The target is a bacterial DUF2188 domain-containing protein, possibly a single domain of it.

Target sequence: MAKSGRTVSQRDDGTWANQKDGGRRATSLHKSQKQAADAARQNLKIEGGGELKIKNEDGKIRQKDTIAPAKDPFPPNG

Starting minibinder sequence: DEIFRFLEEAFRSDDEALSRRAREILESIVRAGLEDDDRWLEYSSDINNVIFIARNGKRPANRAAARRLHRLIDEYRDQ

In silico complex, binder last:
Amino acid sequence: MAKSGRTVSQRDDGTWANQKDGGRRATSLHKSQKQAADAARQNLKIEGGGELKIKNEDGKIRQKDTIAPAKDPFPPNG
Amino acid sequence: DEIFRFLEEAFRSDDEALSRRAREILESIVRAGLEDDDRWLEYSSDINNVIFIARNGKRPANRAAARRLHRLIDEYRDQ
Repeated sequence: MAKSGRTVSQRDDGTWANQKDGGRRATSLHKSQKQAADAARQNLKIEGGGELKIKNEDGKIRQKDTIAPAKDPFPPNG
Repeated sequence: DEIFRFLEEAFRSDDEALSRRAREILESIVRAGLEDDDRWLEYSSDINNVIFIARNGKRPANRAAARRLHRLIDEYRDQ
């Protein structure tokens, strides 16, 4: 199965998009790269993990992170 | 915004009636935002945050609703 993936990139209007790889439109839009990246990490965690790619203003990939799935919030004994 | 603060508090609570109302409100906000890209620009960050809170909550109904809305948003935004 292909891993889930998301890309953070800046739109022409200056907003930052958190977009699922292969998707046509952004899942969410943000005022800063950091906000978009944080949102993408949250999405990837609940999607079972995957790769986050962050593009700079030039459209080149600046950063790639592998995001682990969310941990079980109610683990058995500590 | 006051409505998103309410949703956050409701999804963190262990009150079923409050949670059910929050699920109904969130769905309404999501569906309205999906129909209008300008509205989505304004609200999508808060929507994404509230869905994350509900998805990690203790109540199964809240988690199920968050999972469904997350999928709905992805399918709609993939169009």

Every structure here is a prediction, and each statement about binding rests on how the modelled interface is rated, not on a measurement.

The first candidate changes the binder's Asn49 to Ser. Asn49 lies in the binder's third helix and makes no consistent contact with the target. Computed binding stays about the same. Serine finds no steady partner either, which probably explains why one small polar residue serves as well as the other. The starting design remains the best design so far.

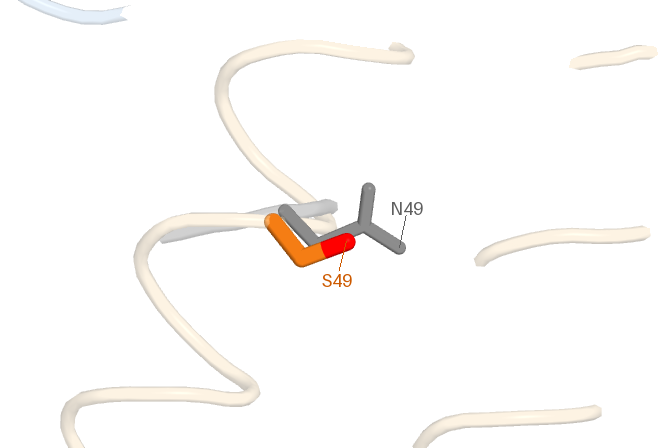
Asn49 to Ser, with the old side chain in gray and the new one in orange; target residues, blue in these close-ups, are too distant to be drawn here. Dashes in these pictures mark polar contacts in a single prediction; only those that persist from model to model count as bonds in the text.

In the binder's fourth helix, Tyr76 changes to Asp. The tyrosine hydrogen-bonds through its backbone to Arg25, in a target loop. Computed binding hardly moves, and the change is not kept. Asp76 has no lasting contact, and the binder also loses the hydrogen bond from its Ser45 to target His30, the salt bridge from its Asp74 to target Lys20, and the backbone pairing of its Arg77 with Arg25. Binder Trp40 gains a bond to the backbone of target Ala26. The lost links seem individually modest, or partly offset.

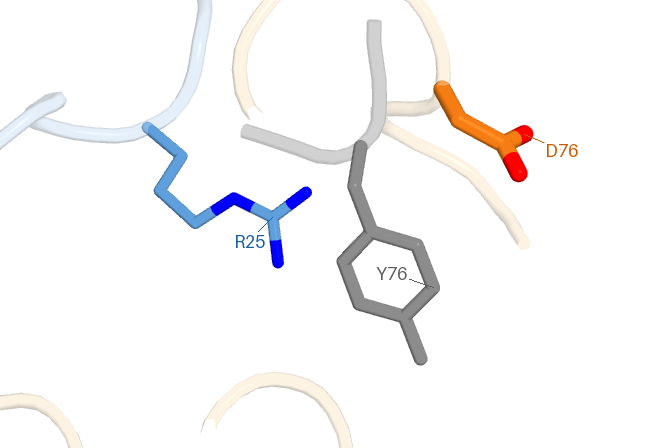
Tyr76 to Asp, shown with target Arg25.

Next comes Ser44 to Trp, in the third helix. The serine rests against target Ser28 and hydrogen-bonds to the backbone of Leu29, both in a strand. Computed binding goes down sharply, and the change is dropped. The binder can no longer be placed on the target with confidence. A likely reason is that the helix runs very close to the strand here, leaving room for a small hydroxyl group but not for a bulky double ring.

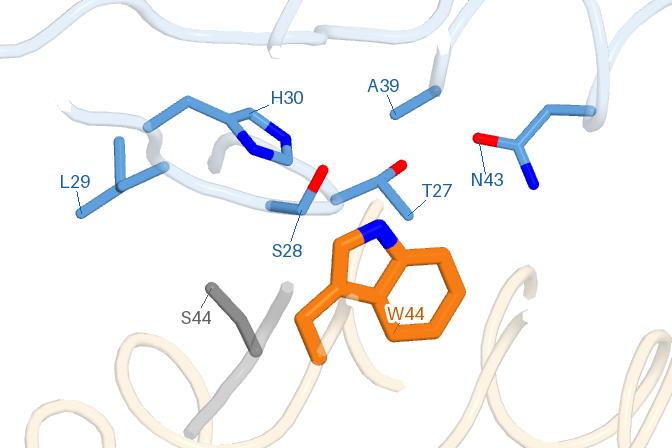
Ser44 to Trp, with target Thr27, Ser28, Leu29, His30, Ala39 and Asn43.

Further along that helix, the binder's Phe52 changes to Ala. Its ring lies against Gln42 and Ile46 of a target helix. The result is a large fall in computed binding, so phenylalanine stays. No reliable complex is predicted. Alanine's methyl group presumably cannot cover the nonpolar surface of Ile46 as the ring does.

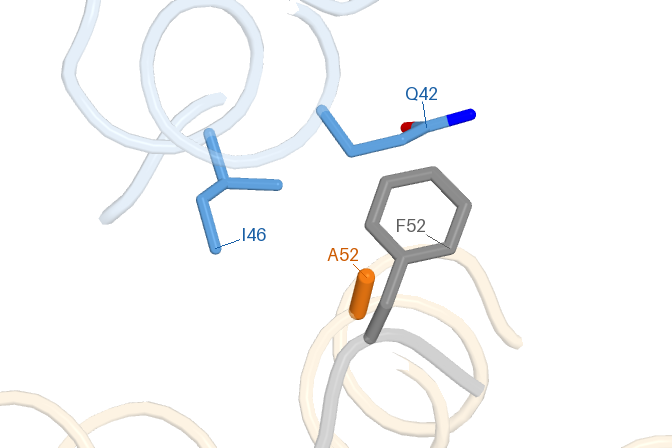
Phe52 to Ala, beside target Gln42 and Ile46.

The next candidate changes Ile73 to Met in the fourth helix, where the isoleucine only grazes target Thr27. Computed binding is essentially unchanged. The longer, more flexible methionine does settle against Thr27, but the binder's Ser45, Asp74 and Tyr76 lose their links to target His30, Lys20 and Arg25, respectively. The gain and the losses may cancel, and the starting design is still the best design so far.

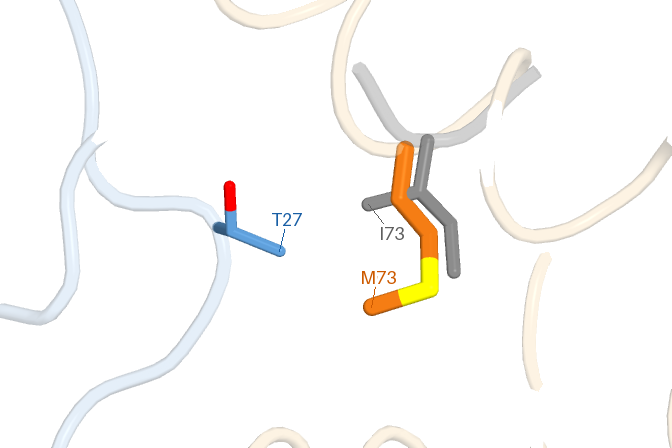
Ile73 to Met, next to target Thr27.

Back in the third helix, Phe52 changes to Trp, replacing the ring that sits on target Gln42 and Ile46. Computed binding goes up, and this becomes the best design so far. Tryptophan keeps both contacts and also reaches target Lys45. Its broader ring probably covers more of the helix face, including the hydrocarbon portions of the glutamine and lysine. That seems to outweigh losses near the binder's tail, where Asp74, Arg77 and Asp78 give up contacts with target Thr27, Ala26 and Gly23, respectively.

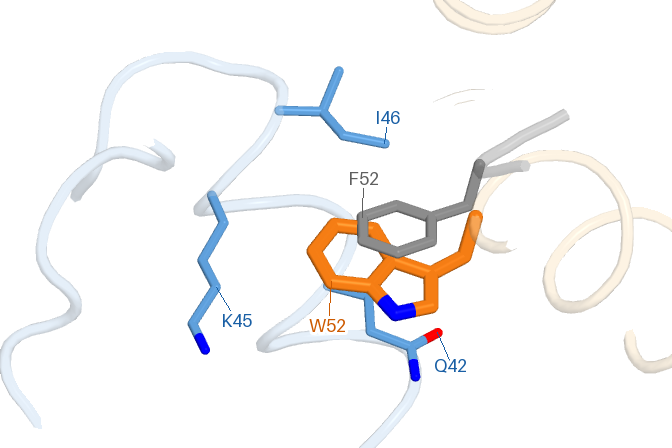
Phe52 to Trp, with target Gln42, Lys45 and Ile46.

With Trp52 in place, Asn48 changes to Ser. This asparagine, a turn earlier in the same helix, hydrogen-bonds to Asn43 on the target helix. Computed binding goes down steeply, and the change is rejected. The prediction yields no dependable binding arrangement. Serine is also polar, but it is shorter and lacks the amide that can both donate and accept hydrogen bonds, so it may be unable to bridge to Asn43.

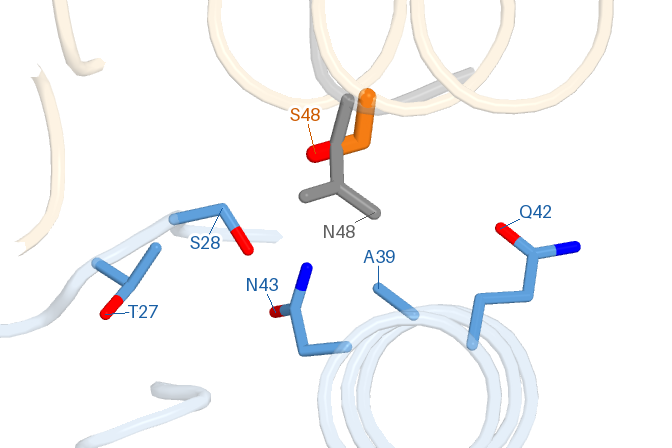
Asn48 to Ser, among target Thr27, Ser28, Ala39, Gln42 and Asn43.

Another candidate changes the binder's Trp52 to Asn, replacing the side chain that spans target Gln42, Lys45 and Ile46. Computed binding ends up far below that of the best design so far, which keeps its tryptophan. The binder's placement becomes uncertain. Taken with the alanine, phenylalanine and tryptophan results, this suggests that the patch needs a large, mostly nonpolar surface that a small amide cannot supply.

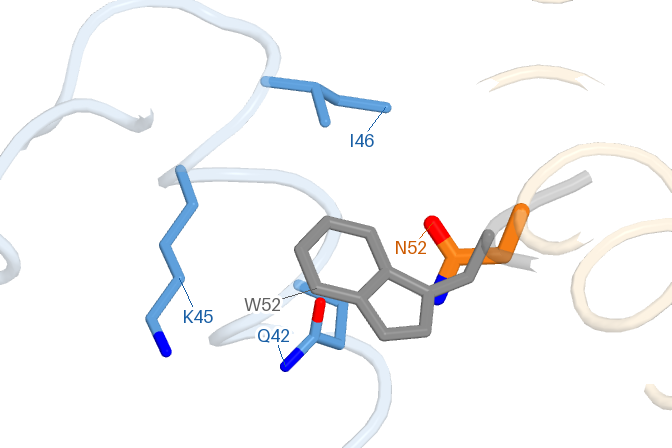
Trp52 to Asn, facing target Gln42, Lys45 and Ile46.

Near the end of the fourth helix, Arg77 changes to Asn. The arginine pairs backbone to backbone with target Arg25, lies against that residue despite their shared positive charge, and hydrogen-bonds to the backbone of Ala26. Computed binding goes down, so Arg77 stays. Asn77 still touches and hydrogen-bonds to Arg25, but its backbone pairs with Arg24 and the Ala26 bond is gone. Binder Tyr76 and Ser45 lose their hydrogen bonds too, while Asn48 gains contact with target Ser28. Arginine's long reach along the loop apparently matters more than relief from the like charges.

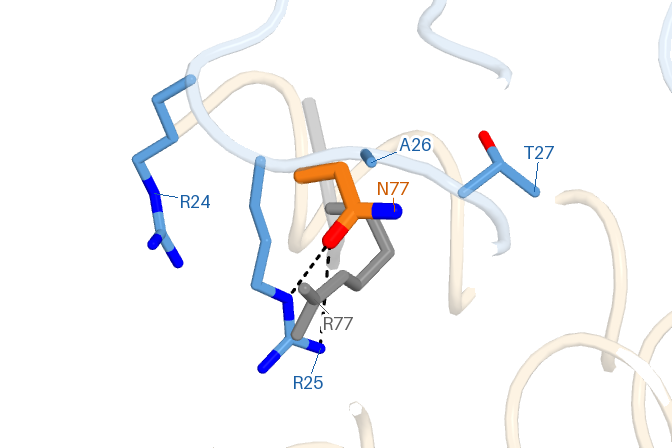
Arg77 to Asn, with target Arg24, Arg25, Ala26 and Thr27.

The neighbouring binder residue, Tyr76, changes to His. Its link to the target is the backbone hydrogen bond to Arg25. There is no appreciable shift in computed binding, and tyrosine is retained. Histidine makes the same bond. Since aspartate is tolerated here as well, the side chain at this position probably contributes little.

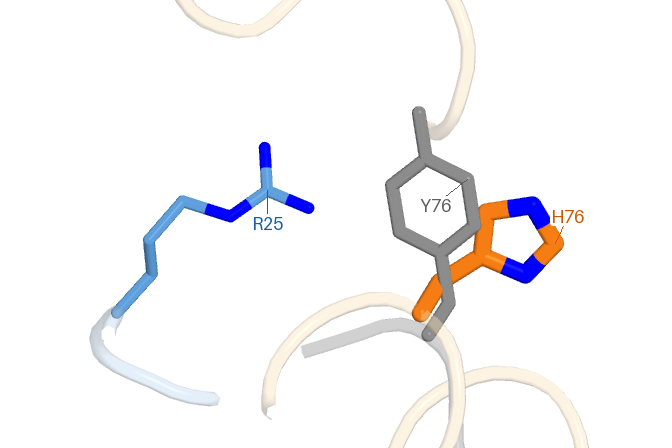
Tyr76 to His, shown with target Arg25.

Earlier in the fourth helix, His70 changes to Phe. The histidine nestles against Asn43, Ile46 and Glu47 of the target helix and hydrogen-bonds to Glu47. Computed binding goes down by a wide margin, and the change is discarded. No trustworthy complex emerges. Phenylalanine offers a ring of roughly similar size but no nitrogen to donate a hydrogen bond, so it may leave the Glu47 carboxylate covered and without a partner.

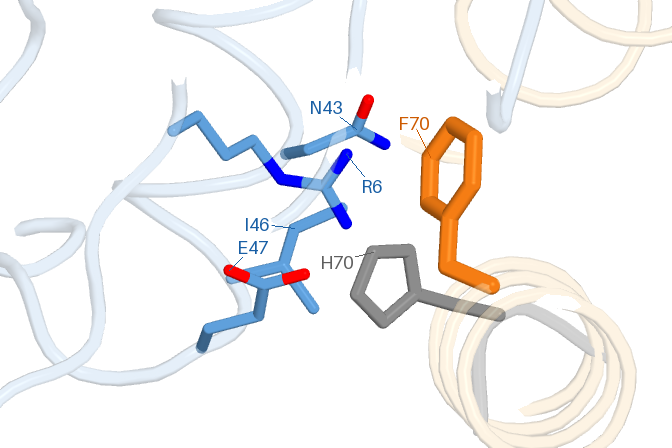
His70 to Phe, with target Arg6, Asn43, Ile46 and Glu47.

At the binder's C-terminus, Gln79 changes to Asp. In the best design so far, this glutamine just brushes target Arg24 and Arg25. Computed binding goes down, and glutamine stays. Asp79 makes a backbone hydrogen bond to Arg24 but no salt bridge to either arginine, and binder Ser45 loses its bond to target His30. That bond also disappears in candidates that hold level, so the contacts do not explain the decline.

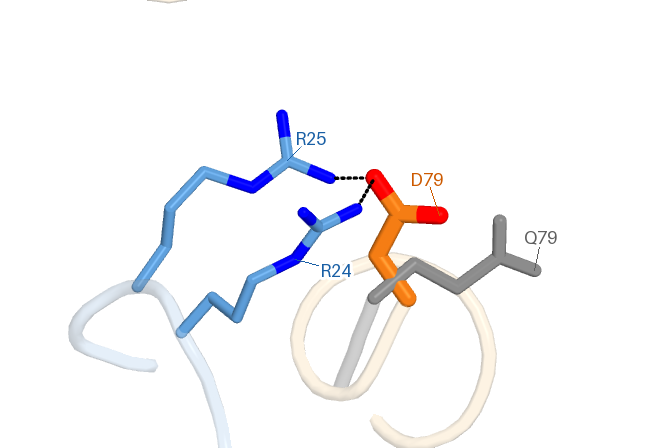
Gln79 to Asp, near target Arg24 and Arg25.

In the loop between the binder's third and fourth helices, Arg59 changes to Ser. The arginine has no persistent contact with the target. A large drop in computed binding follows, and the change is not carried forward. The predicted complex becomes unreliable, which the interface contacts cannot account for. Arg59 might support the loop's shape or the binder's charge balance, but that is conjecture.

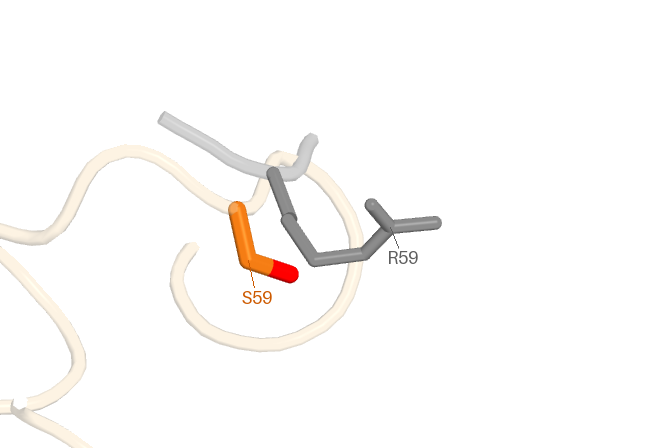
Arg59 to Ser, with no target residue near enough to be drawn.

The following candidate changes Asp78 to Glu at the end of the fourth helix. The aspartate has only glancing contact with target Lys20, Gly22, Gly23 and Arg24. Computed binding holds about level, and the best design so far stands. Glutamate likewise skims Lys20, Gly23 and Arg24, while the bond from binder Ser45 to target His30 drops out. With the same charge and no firm new partner, the extra length seems to offer nothing.

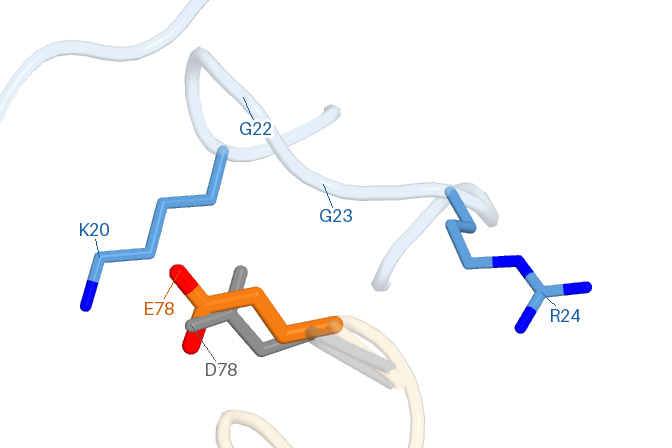
Asp78 to Glu, with target Lys20, Gly22, Gly23 and Arg24.

In the third helix, Arg55 changes to His. In the best design so far, the arginine sits loosely beside target Ile46, Ala70, Lys71 and Pro73. Computed binding goes up, and His55 joins Trp52 in the new best design so far. The histidine lies firmly against Ile46. Elsewhere, binder Asn48 gains a hydrogen bond to target Gln42, and binder Asp74 comes away from target Lys20. A compact ring probably suits the isoleucine better than a long, mobile, charged chain does.

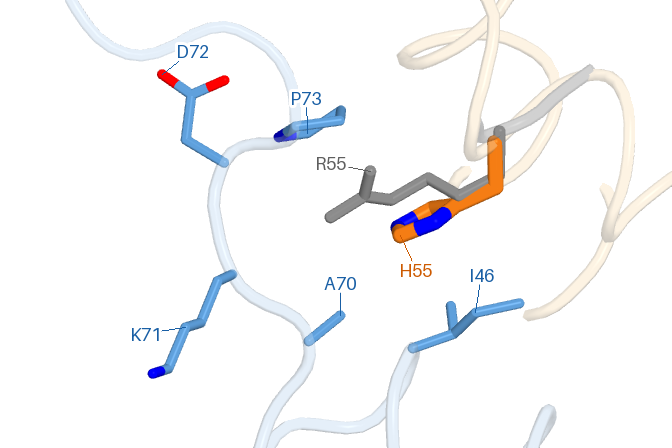
Arg55 to His, with target Ile46, Ala70, Lys71, Asp72 and Pro73.

Toward the start of the third helix, Trp40 changes to Phe. The tryptophan hydrogen-bonds to the backbone of target Thr27. Computed binding goes up with this change, making it the best design so far. Phenylalanine cannot make that bond and touches Thr27 only lightly, and the binder's Ser45 and Asn48 lose their bonds to target His30 and Gln42. These losses do not explain a gain, though a smaller ring may let the helix sit more comfortably along the strand.

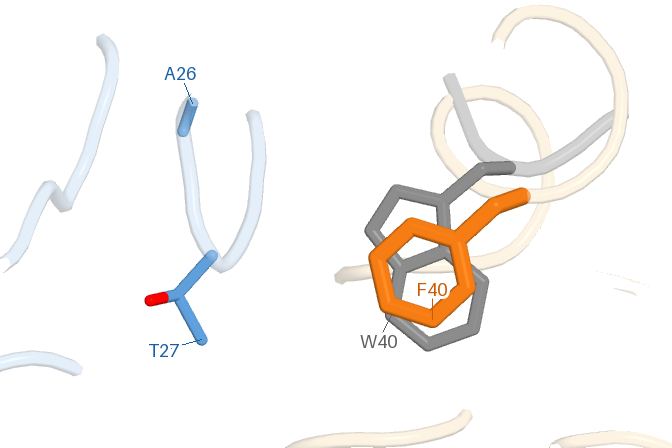
Trp40 to Phe, beside target Ala26 and Thr27.

In the fourth helix, Asp74 changes to Ser. The aspartate forms a salt bridge with target Arg6 and a hydrogen bond with Thr27, but also sits near the like charge of Glu47. Computed binding is much as before, so Asp74 stays. Serine makes only faint contact with Arg6, Lys20 and Glu47, and binder Asn48 regains its bond to target Gln42. Losing the attractions may be balanced by losing the repulsion.

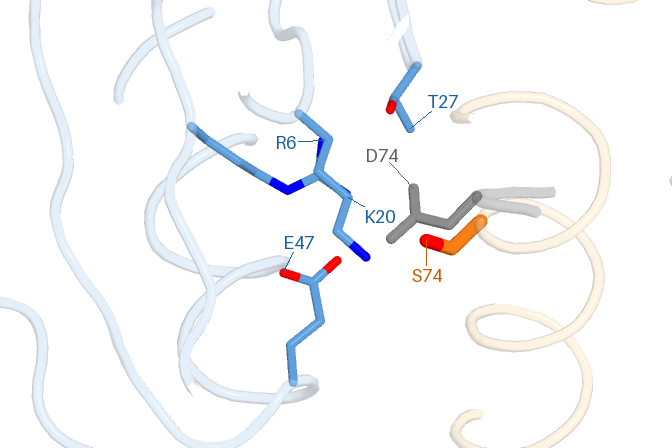
Asp74 to Ser, with target Arg6, Lys20, Thr27 and Glu47.

The best design overall carries Phe52 to Trp, Arg55 to His and Trp40 to Phe. Its computed binding is far above that of the starting design, and its interface is predicted with confidence.

Final sequence: DEIFRFLEEAFRSDDEALSRRAREILESIVRAGLEDDDRFLEYSSDINNVIWIAHNGKRPANRAAARRLHRLIDEYRDQ

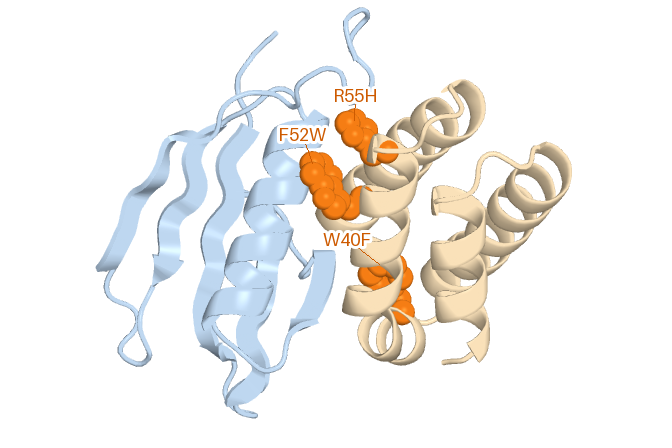
The final complex, with the target in pale blue, the binder in pale orange, and side chains that differ from the start as orange spheres.

The predictions favor a binder that covers the target helix around Ile46 with rings. Binder position 52 does best with a large aromatic side chain, tryptophan above phenylalanine, across target Gln42, Lys45 and Ile46. Histidine is preferred to arginine at position 55, and position 70 appears to need a ring that can also hydrogen-bond to target Glu47. The binder's Asn48 supplies an amide for target Asn43.

Along the target strand, the models favor a small hydrogen-bonding serine at binder position 44, against target Ser28 and Leu29, and phenylalanine over tryptophan at position 40. At the target loop, they favor a long arginine at binder position 77, reaching Arg25 and Ala26. Binder Asp37, Leu41 and Lys58 also contact target Arg25, Leu29 and Phe74, respectively, but remain untested. Binder positions 49, 73, 74, 76 and 78 tolerate the replacements tried.

The changes to avoid, according to the predictions, are bulk at binder position 44, small side chains at 52, shortening at 48 or 77, a nonpolar ring at 70, and aspartate at 79. They also favor keeping the binder's Arg59, even though it has no steady partner on the target.